# Minibinder variants against IscX

The target is the bacterial Fe-S assembly protein IscX.

Target sequence: MTEALYWDASYAVAKRLMTLYPDVDLETVTLRMIYNWVIALPEFQDDPQLANDELLEAIYQEWYEERNPL

Starting binder sequence: SNLSGPEQRAALLALREKAKIQLKNAIIRFKQIQKQIKAALKVAEGSGPPRARSIRNDMELREERFPRYSAILKDRIAEIERELAQ

Modelled complex:
Amino acid sequence: MTEALYWDASYAVAKRLMTLYPDVDLETVTLRMIYNWVIALPEFQDDPQLANDELLEAIYQEWYEERNPL
Amino acid sequence: SNLSGPEQRAALLALREKAKIQLKNAIIRFKQIQKQIKAALKVAEGSGPPRARSIRNDMELREERFPRYSAILKDRIAEIERELAQ
Repeated sequence: MTEALYWDASYAVAKRLMTLYPDVDLETVTLRMIYNWVIALPEFQDDPQLANDELLEAIYQEWYEERNPL
Repeated sequence: SNLSGPEQRAALLALREKAKIQLKNAIIRFKQIQKQIKAALKVAEGSGPPRARSIRNDMELREERFPRYSAILKDRIAEIERELAQ
């Protein structure tokens, strides 16, 4: 049903994380938490070793904006 | 709302300016992301169909989001302008 996820599809990844953790306090979410959650997703098909802070920060920002749209 | 003269008017003008800037930035960011994704799709075609579909799906989700975001900001600006016209 859902498409495969890759690190650079940051909004798609963020929407998936938001589905799993709709009420998480984003103030408590770290980049390491995002890394661990993403690599554990069944639809994650990218190489875990290709993660970097820029990719993880992009996922965080898309998640934050979706929860706080303006 | 508690409309009570000059302080409320100044707050409305500031909110309108903020919303207009947010809309301009949302448009610029969306166009920048479209350009980046077009470049990423060209690279992803060499990596195979699943990656290309994933990136295309991401862009489709953003194309669905942008009208929703822009409509929210446009409606906010219109509401503020109606209050300023009172």

All structures and binding effects described here are computed predictions, not laboratory measurements.

1. R65K changes Arg65 on the binder's second helix, which rests against target Tyr11 and forms a salt bridge with target Glu62. When it enters the starting design, our first reference, predicted binding improves, and this variant becomes the reference. Lys65 keeps those contacts and adds a salt bridge to target Glu65. Pairing with both glutamates probably outweighs the hydrogen bonds that binder Tyr69 loses to target Glu66 and the Glu65 backbone.

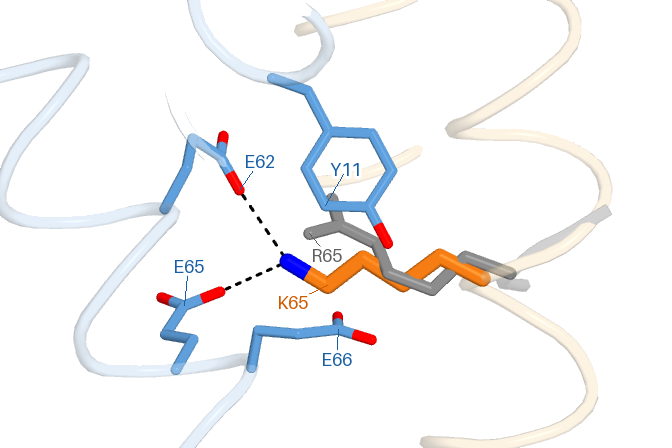
R65K beside target Tyr11, Glu62, Glu65 and Glu66, with the old side chain gray, the new one orange and target residues blue. Only one of the repeated predictions is pictured each time, with dashes for its possible hydrogen bonds; the text counts only contacts that most of the models share.

2. R62Q replaces a binder arginine that hydrogen-bonds to the target's Ser10, lies against its Tyr11 and pairs with its Glu62. The prediction is severely impaired binding, so Arg62 stays. The variant cannot be placed reliably on the target, which suggests that the shorter, neutral glutamine gives up an anchor.

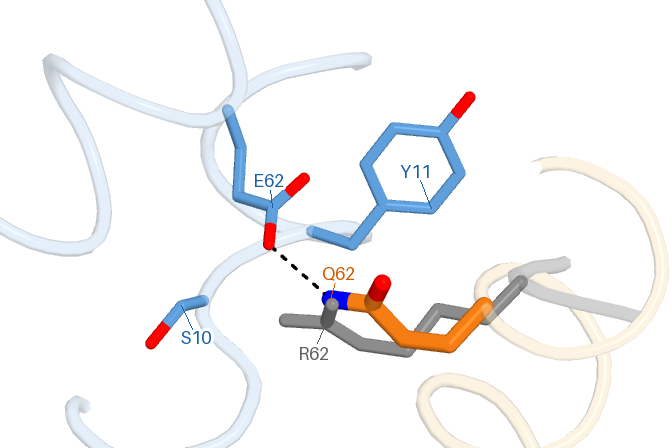
R62Q with target Ser10, Tyr11 and Glu62.

3. R76A trims Arg76, late in the binder's second helix, which has no consistent target contact. Set against the reference, the design is predicted to outperform it by a wide margin, and is carried forward. Ala76 sits against target Leu70. Binder Gln22 and Tyr69 gain hydrogen bonds to the target's Pro69 backbone, and Tyr69 also meets target Glu65, though binder Ile55 leaves target Ala9. A small nonpolar residue plausibly lets the target's C-terminal tail settle closer.

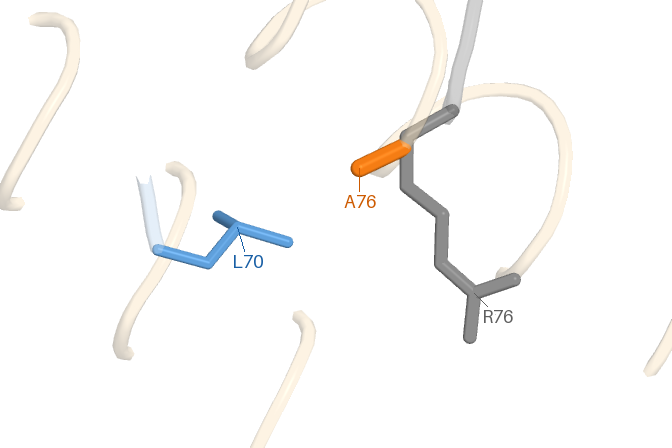
R76A with target Leu70.

4. A19R lengthens Ala19 on the binder's first helix, which only grazes target Leu70. The variant is predicted to perform better than the reference and replaces it. Arg19 and binder Ile72 now lean on Leu70, while binder Gln22 and Leu73 release it and Gln22 loses its bond to target Pro69. The longer side chain may help enclose the leucine, but the exchange of contacts leaves the cause uncertain.

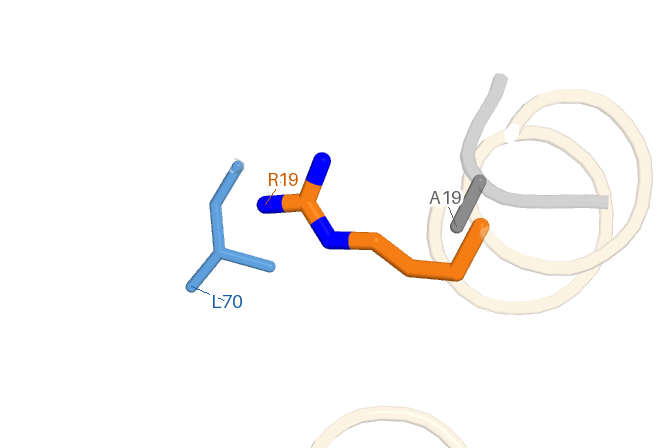
A19R with target Leu70.

5. K65Y puts a ring in place of binder Lys65, which lies against target Tyr11 and bridges target Glu62 and Glu65. When it is introduced, predicted binding declines sharply, and the reference stands. Tyr65 touches target Tyr11 and Glu66, but the salt bridges disappear, as do the hydrogen bonds from binder Arg68 to target Tyr11 and binder Tyr69 to target Glu65. Packing apparently cannot replace charge at this acidic patch.

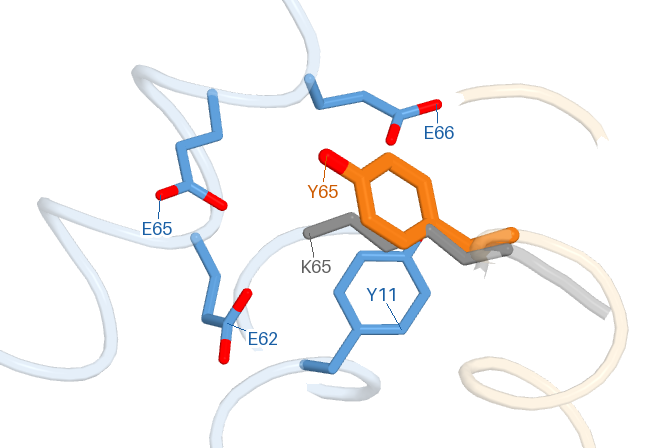
K65Y with target Tyr11, Glu62, Glu65 and Glu66.

6. R53N alters Arg53, early in the binder's second helix, which forms a salt bridge with target Glu3. Computed binding comes out essentially unaltered, and the reference is kept. Asn53 hardly reaches Glu3, so that ion pair seems dispensable, perhaps because water screens it at the interface's edge.

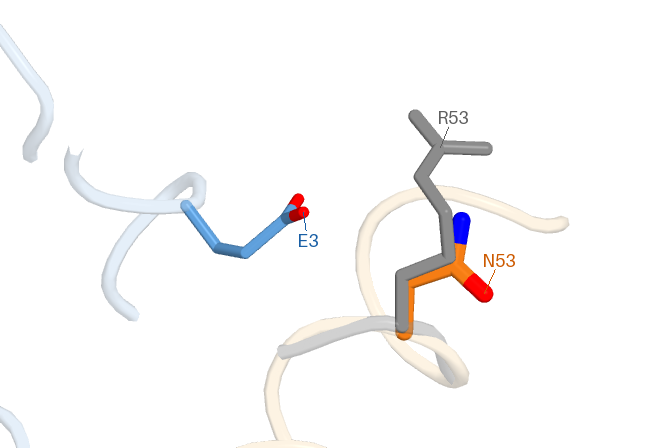
R53N with target Glu3.

7. S54N enlarges binder Ser54, which hydrogen-bonds to the backbone of target Ala4 and nestles against target Tyr6. Compared with the reference, this design is expected to underperform badly, and it is dropped. Asn54 makes the same contacts, so they do not explain the loss. Space beside the target's loop may simply be tight.

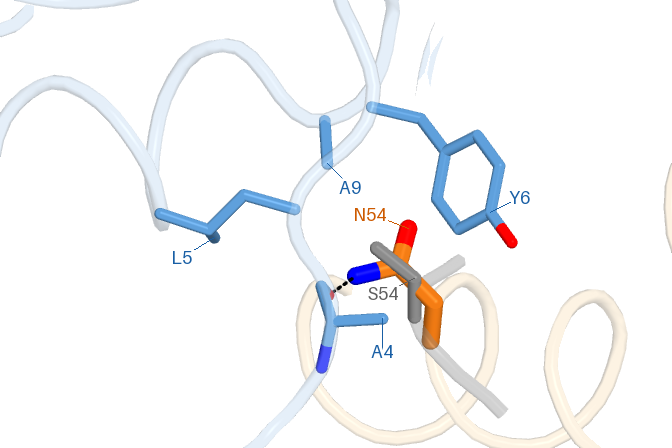
S54N with target Ala4, Leu5, Tyr6 and Ala9.

8. R68Y replaces binder Arg68, which hydrogen-bonds to target Tyr11 and pairs with target Glu66. The variant is predicted to bind far less well than the reference, so Arg68 remains. Tyr68 finds no lasting partner, and neighbouring binder Tyr69 loses its hold on target Glu65. Arginine's reach and charge probably secure this stretch of helix.

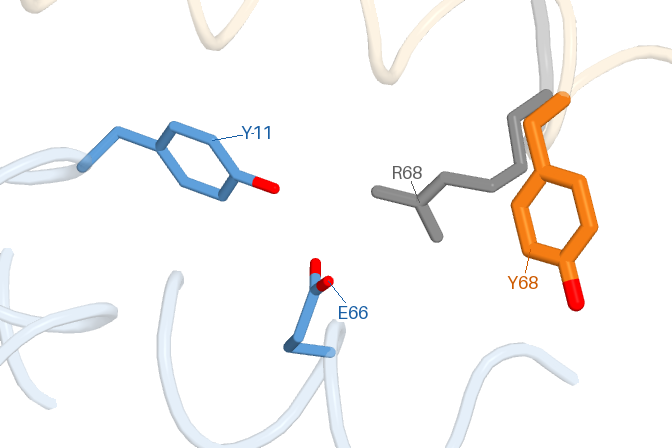
R68Y with target Tyr11 and Glu66.

9. D58L changes binder Asp58, which touches target Ala9 and Ala12 and hydrogen-bonds to the backbone of target Tyr11 and Ala12. With leucine introduced, predicted binding falls steeply, and the mutation is discarded. No dependable arrangement of the complex emerges. The carboxylate likely caps exposed backbone NH groups at the start of a target helix, which leucine's side chain cannot do.

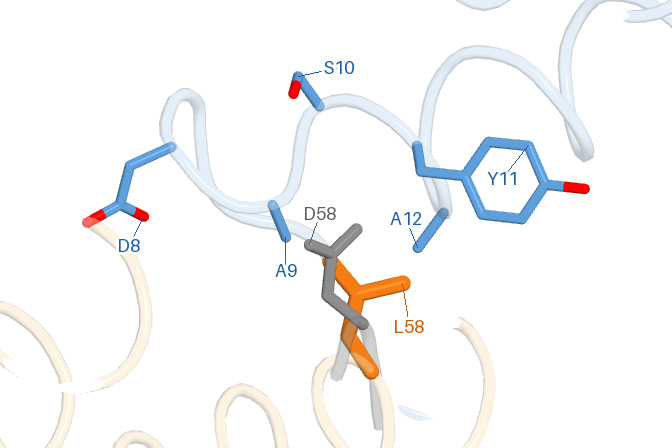
D58L laid onto the reference pose, with target Asp8, Ala9, Ser10, Tyr11 and Ala12.

10. K65T shortens binder Lys65, the partner of target Tyr11, Glu62 and Glu65. The calculation gives greatly impaired binding, and lysine stays. Thr65 touches and hydrogen-bonds to Tyr11 but pairs with neither glutamate, while binder Arg68 loses its bond to Tyr11 and binder Tyr69 lets go of Glu65. The missing charge is again the likely cause.

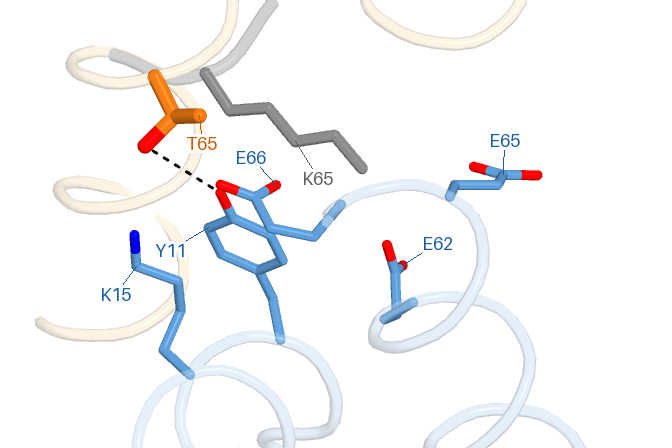
K65T with target Tyr11, Lys15, Glu62, Glu65 and Glu66.

11. R51Q neutralizes Arg51, near the start of the binder's second helix, which lies on target Tyr6 and forms salt bridges with target Asp8 and Asp46. Its predicted standing is far below the reference, which is retained. The variant's position on the target is uncertain, suggesting that arginine fastens this end of the helix to the acidic loops.

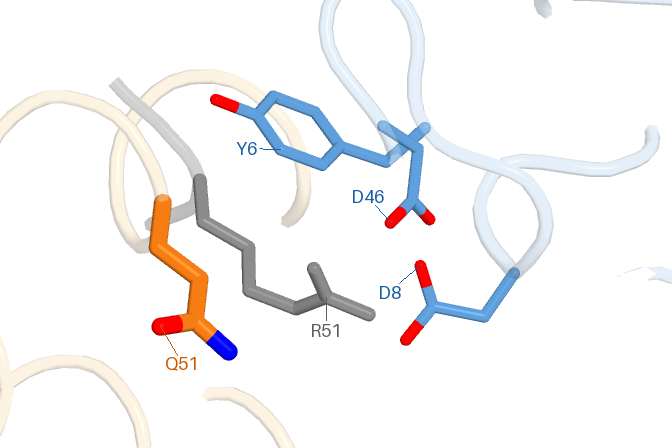
R51Q laid onto the reference pose, with target Tyr6, Asp8 and Asp46.

12. K65H puts histidine where binder Lys65 meets target Tyr11 and bridges target Glu62 and Glu65. The variant is modelled as performing much worse than the reference and is set aside. His65 stays against Tyr11 and hydrogen-bonds to it and to target Glu66. The salt bridges go, however, and binder Arg68 and Tyr69 suffer the same losses as with threonine. Histidine is mostly uncharged at neutral pH, so this too fits a need for positive charge.

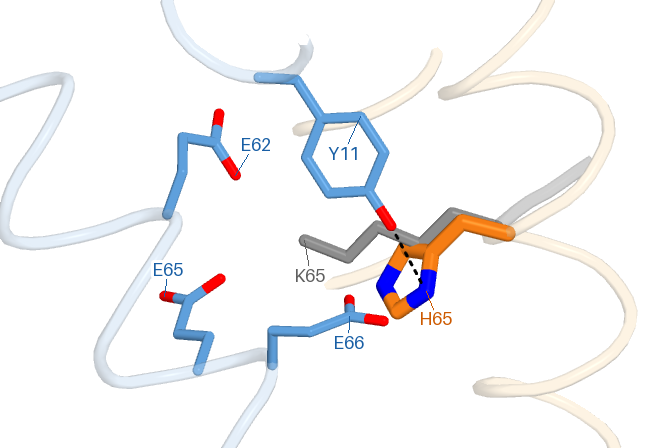
K65H with target Tyr11, Glu62, Glu65 and Glu66.

13. K42R and I72E come together. Lys42, on the binder's first helix, has no regular target partner, while Ile72, on the second, rests on target Pro69 and Leu70. When both mutations are introduced, predicted binding drops heavily, and neither is kept. Arg42 remains unengaged, and Glu72 holds only Leu70. Binder Tyr69 and Leu73 gain contact with Leu70, but Tyr69 leaves target Glu65 and binder Arg68 loses its bond to target Tyr11. A carboxylate against the nonpolar tail is a plausible cause, though neither mutation is tested alone.

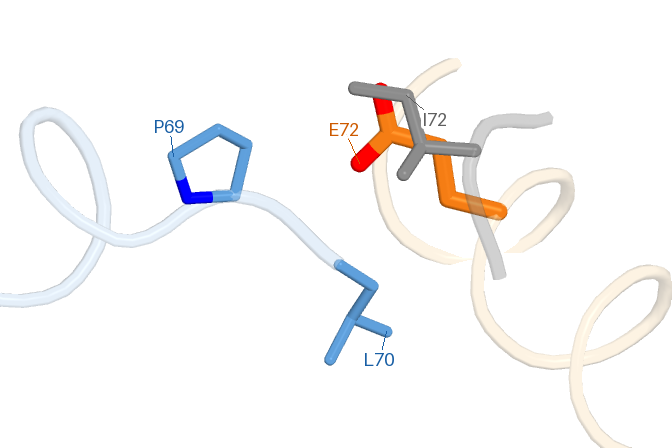
I72E with target Pro69 and Leu70.

14. G48N and L73I change binder Gly48, a loop residue without persistent target contact, and binder Leu73, which skims target Pro69 and Leu70. The prediction is improved binding, and the pair joins the reference. Asn48 only brushes target Tyr6, and Ile73 stays marginal. Elsewhere, binder Gln22 and Ser54 gain hydrogen bonds to the backbone of target Pro69 and Tyr6 respectively, and binder Pro50 meets Tyr6. Binder Arg51 loses its salt bridge to target Asp46, and binder Tyr69 its bond to the Pro69 backbone. The benefit may come from a subtle reseating of the binder, and cannot be assigned to either mutation.

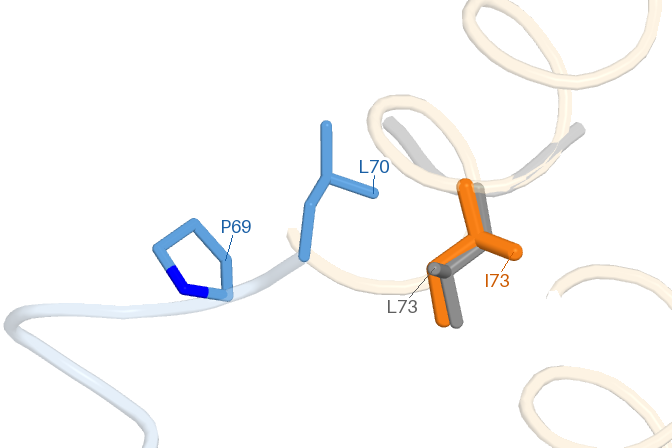
L73I with target Pro69 and Leu70.

15. R19Q replaces binder Arg19, which leans on target Leu70. Set against the reference, the design is predicted to roughly match it, so Arg19 stays. Gln19 makes only glancing contact with Leu70, implying that neither the charge nor close packing here is essential in this background.

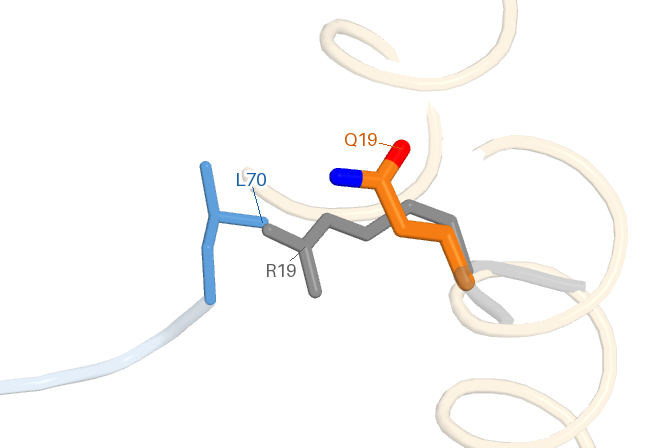
R19Q with target Leu70.

16. R62S cuts back binder Arg62, which engages target Ser10, Tyr11 and Glu62. The variant is expected to bind far more poorly than the reference and is not kept. Ser62 makes no stable contact, and the binder sits differently on the target. Together with the glutamine result, this suggests that arginine's length and charge help set the binding orientation.

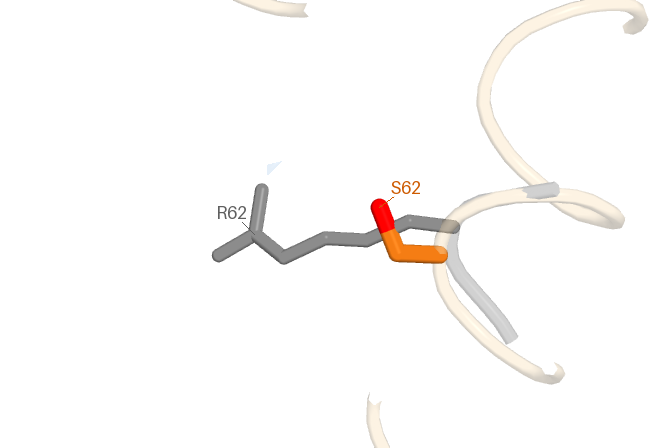
R62S, with the old binder laid onto the new pose and no target residue near enough to draw.

17. S54E replaces binder Ser54, which now hydrogen-bonds to the backbone of target Ala4 and Tyr6 and lies against Tyr6. When glutamate is introduced, predicted binding declines severely, and the reference is unchanged. No trustworthy placement is found. As with asparagine, size is the likely problem, perhaps compounded by negative charge near an acidic target.

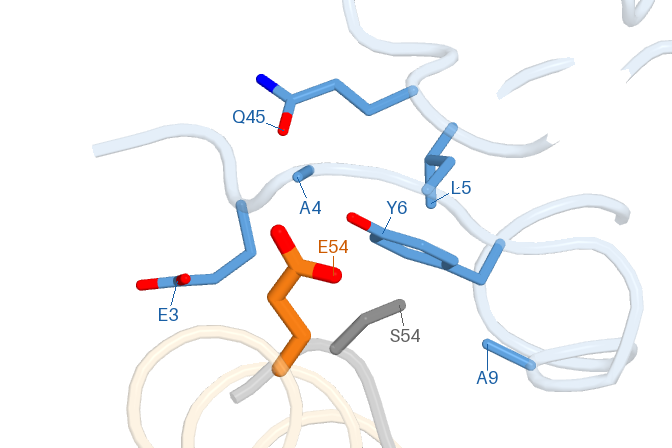
S54E laid onto the reference pose, with target Glu3, Ala4, Leu5, Tyr6, Ala9 and Gln45.

The best design overall is design 14, which carries A19R, G48N, R65K, L73I and R76A. It is predicted to bind far better than the start, and its interface is modelled with confidence.

Final binder sequence: SNLSGPEQRAALLALREKRKIQLKNAIIRFKQIQKQIKAALKVAEGSNPPRARSIRNDMELREEKFPRYSAIIKDAIAEIERELAQ

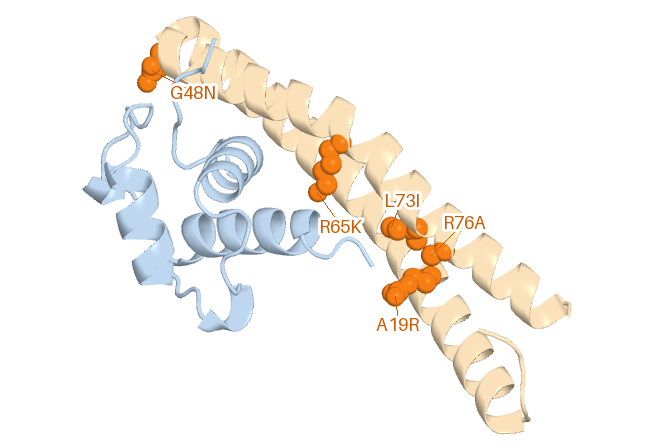
The final complex, with the target pale blue, the binder pale orange and side chains that differ from the start as orange spheres.

Against IscX, the predictions favor a binder whose second helix presents long, positive side chains to the target's acidic residues: Arg51 to Asp8, Arg62 to Glu62, Lys65 to Glu62 and Glu65, and Arg68 to Glu66. Each also touches target Tyr6 or Tyr11, and lysine is preferred over arginine at binder position 65. The target's backbone is best met by a small Ser54 and the carboxylate of Asp58. Its Pro69 and Leu70 tail appears to suit nonpolar partners, with binder Ile72 alongside and a compact Ala76.

The predictions disfavor neutral replacements for those positive anchors, larger residues at binder position 54, leucine at 58, arginine at 76 and probably an acid at 72. Binder positions 19 and 53 look more forgiving, each accepting a neutral amide with little change in predicted binding.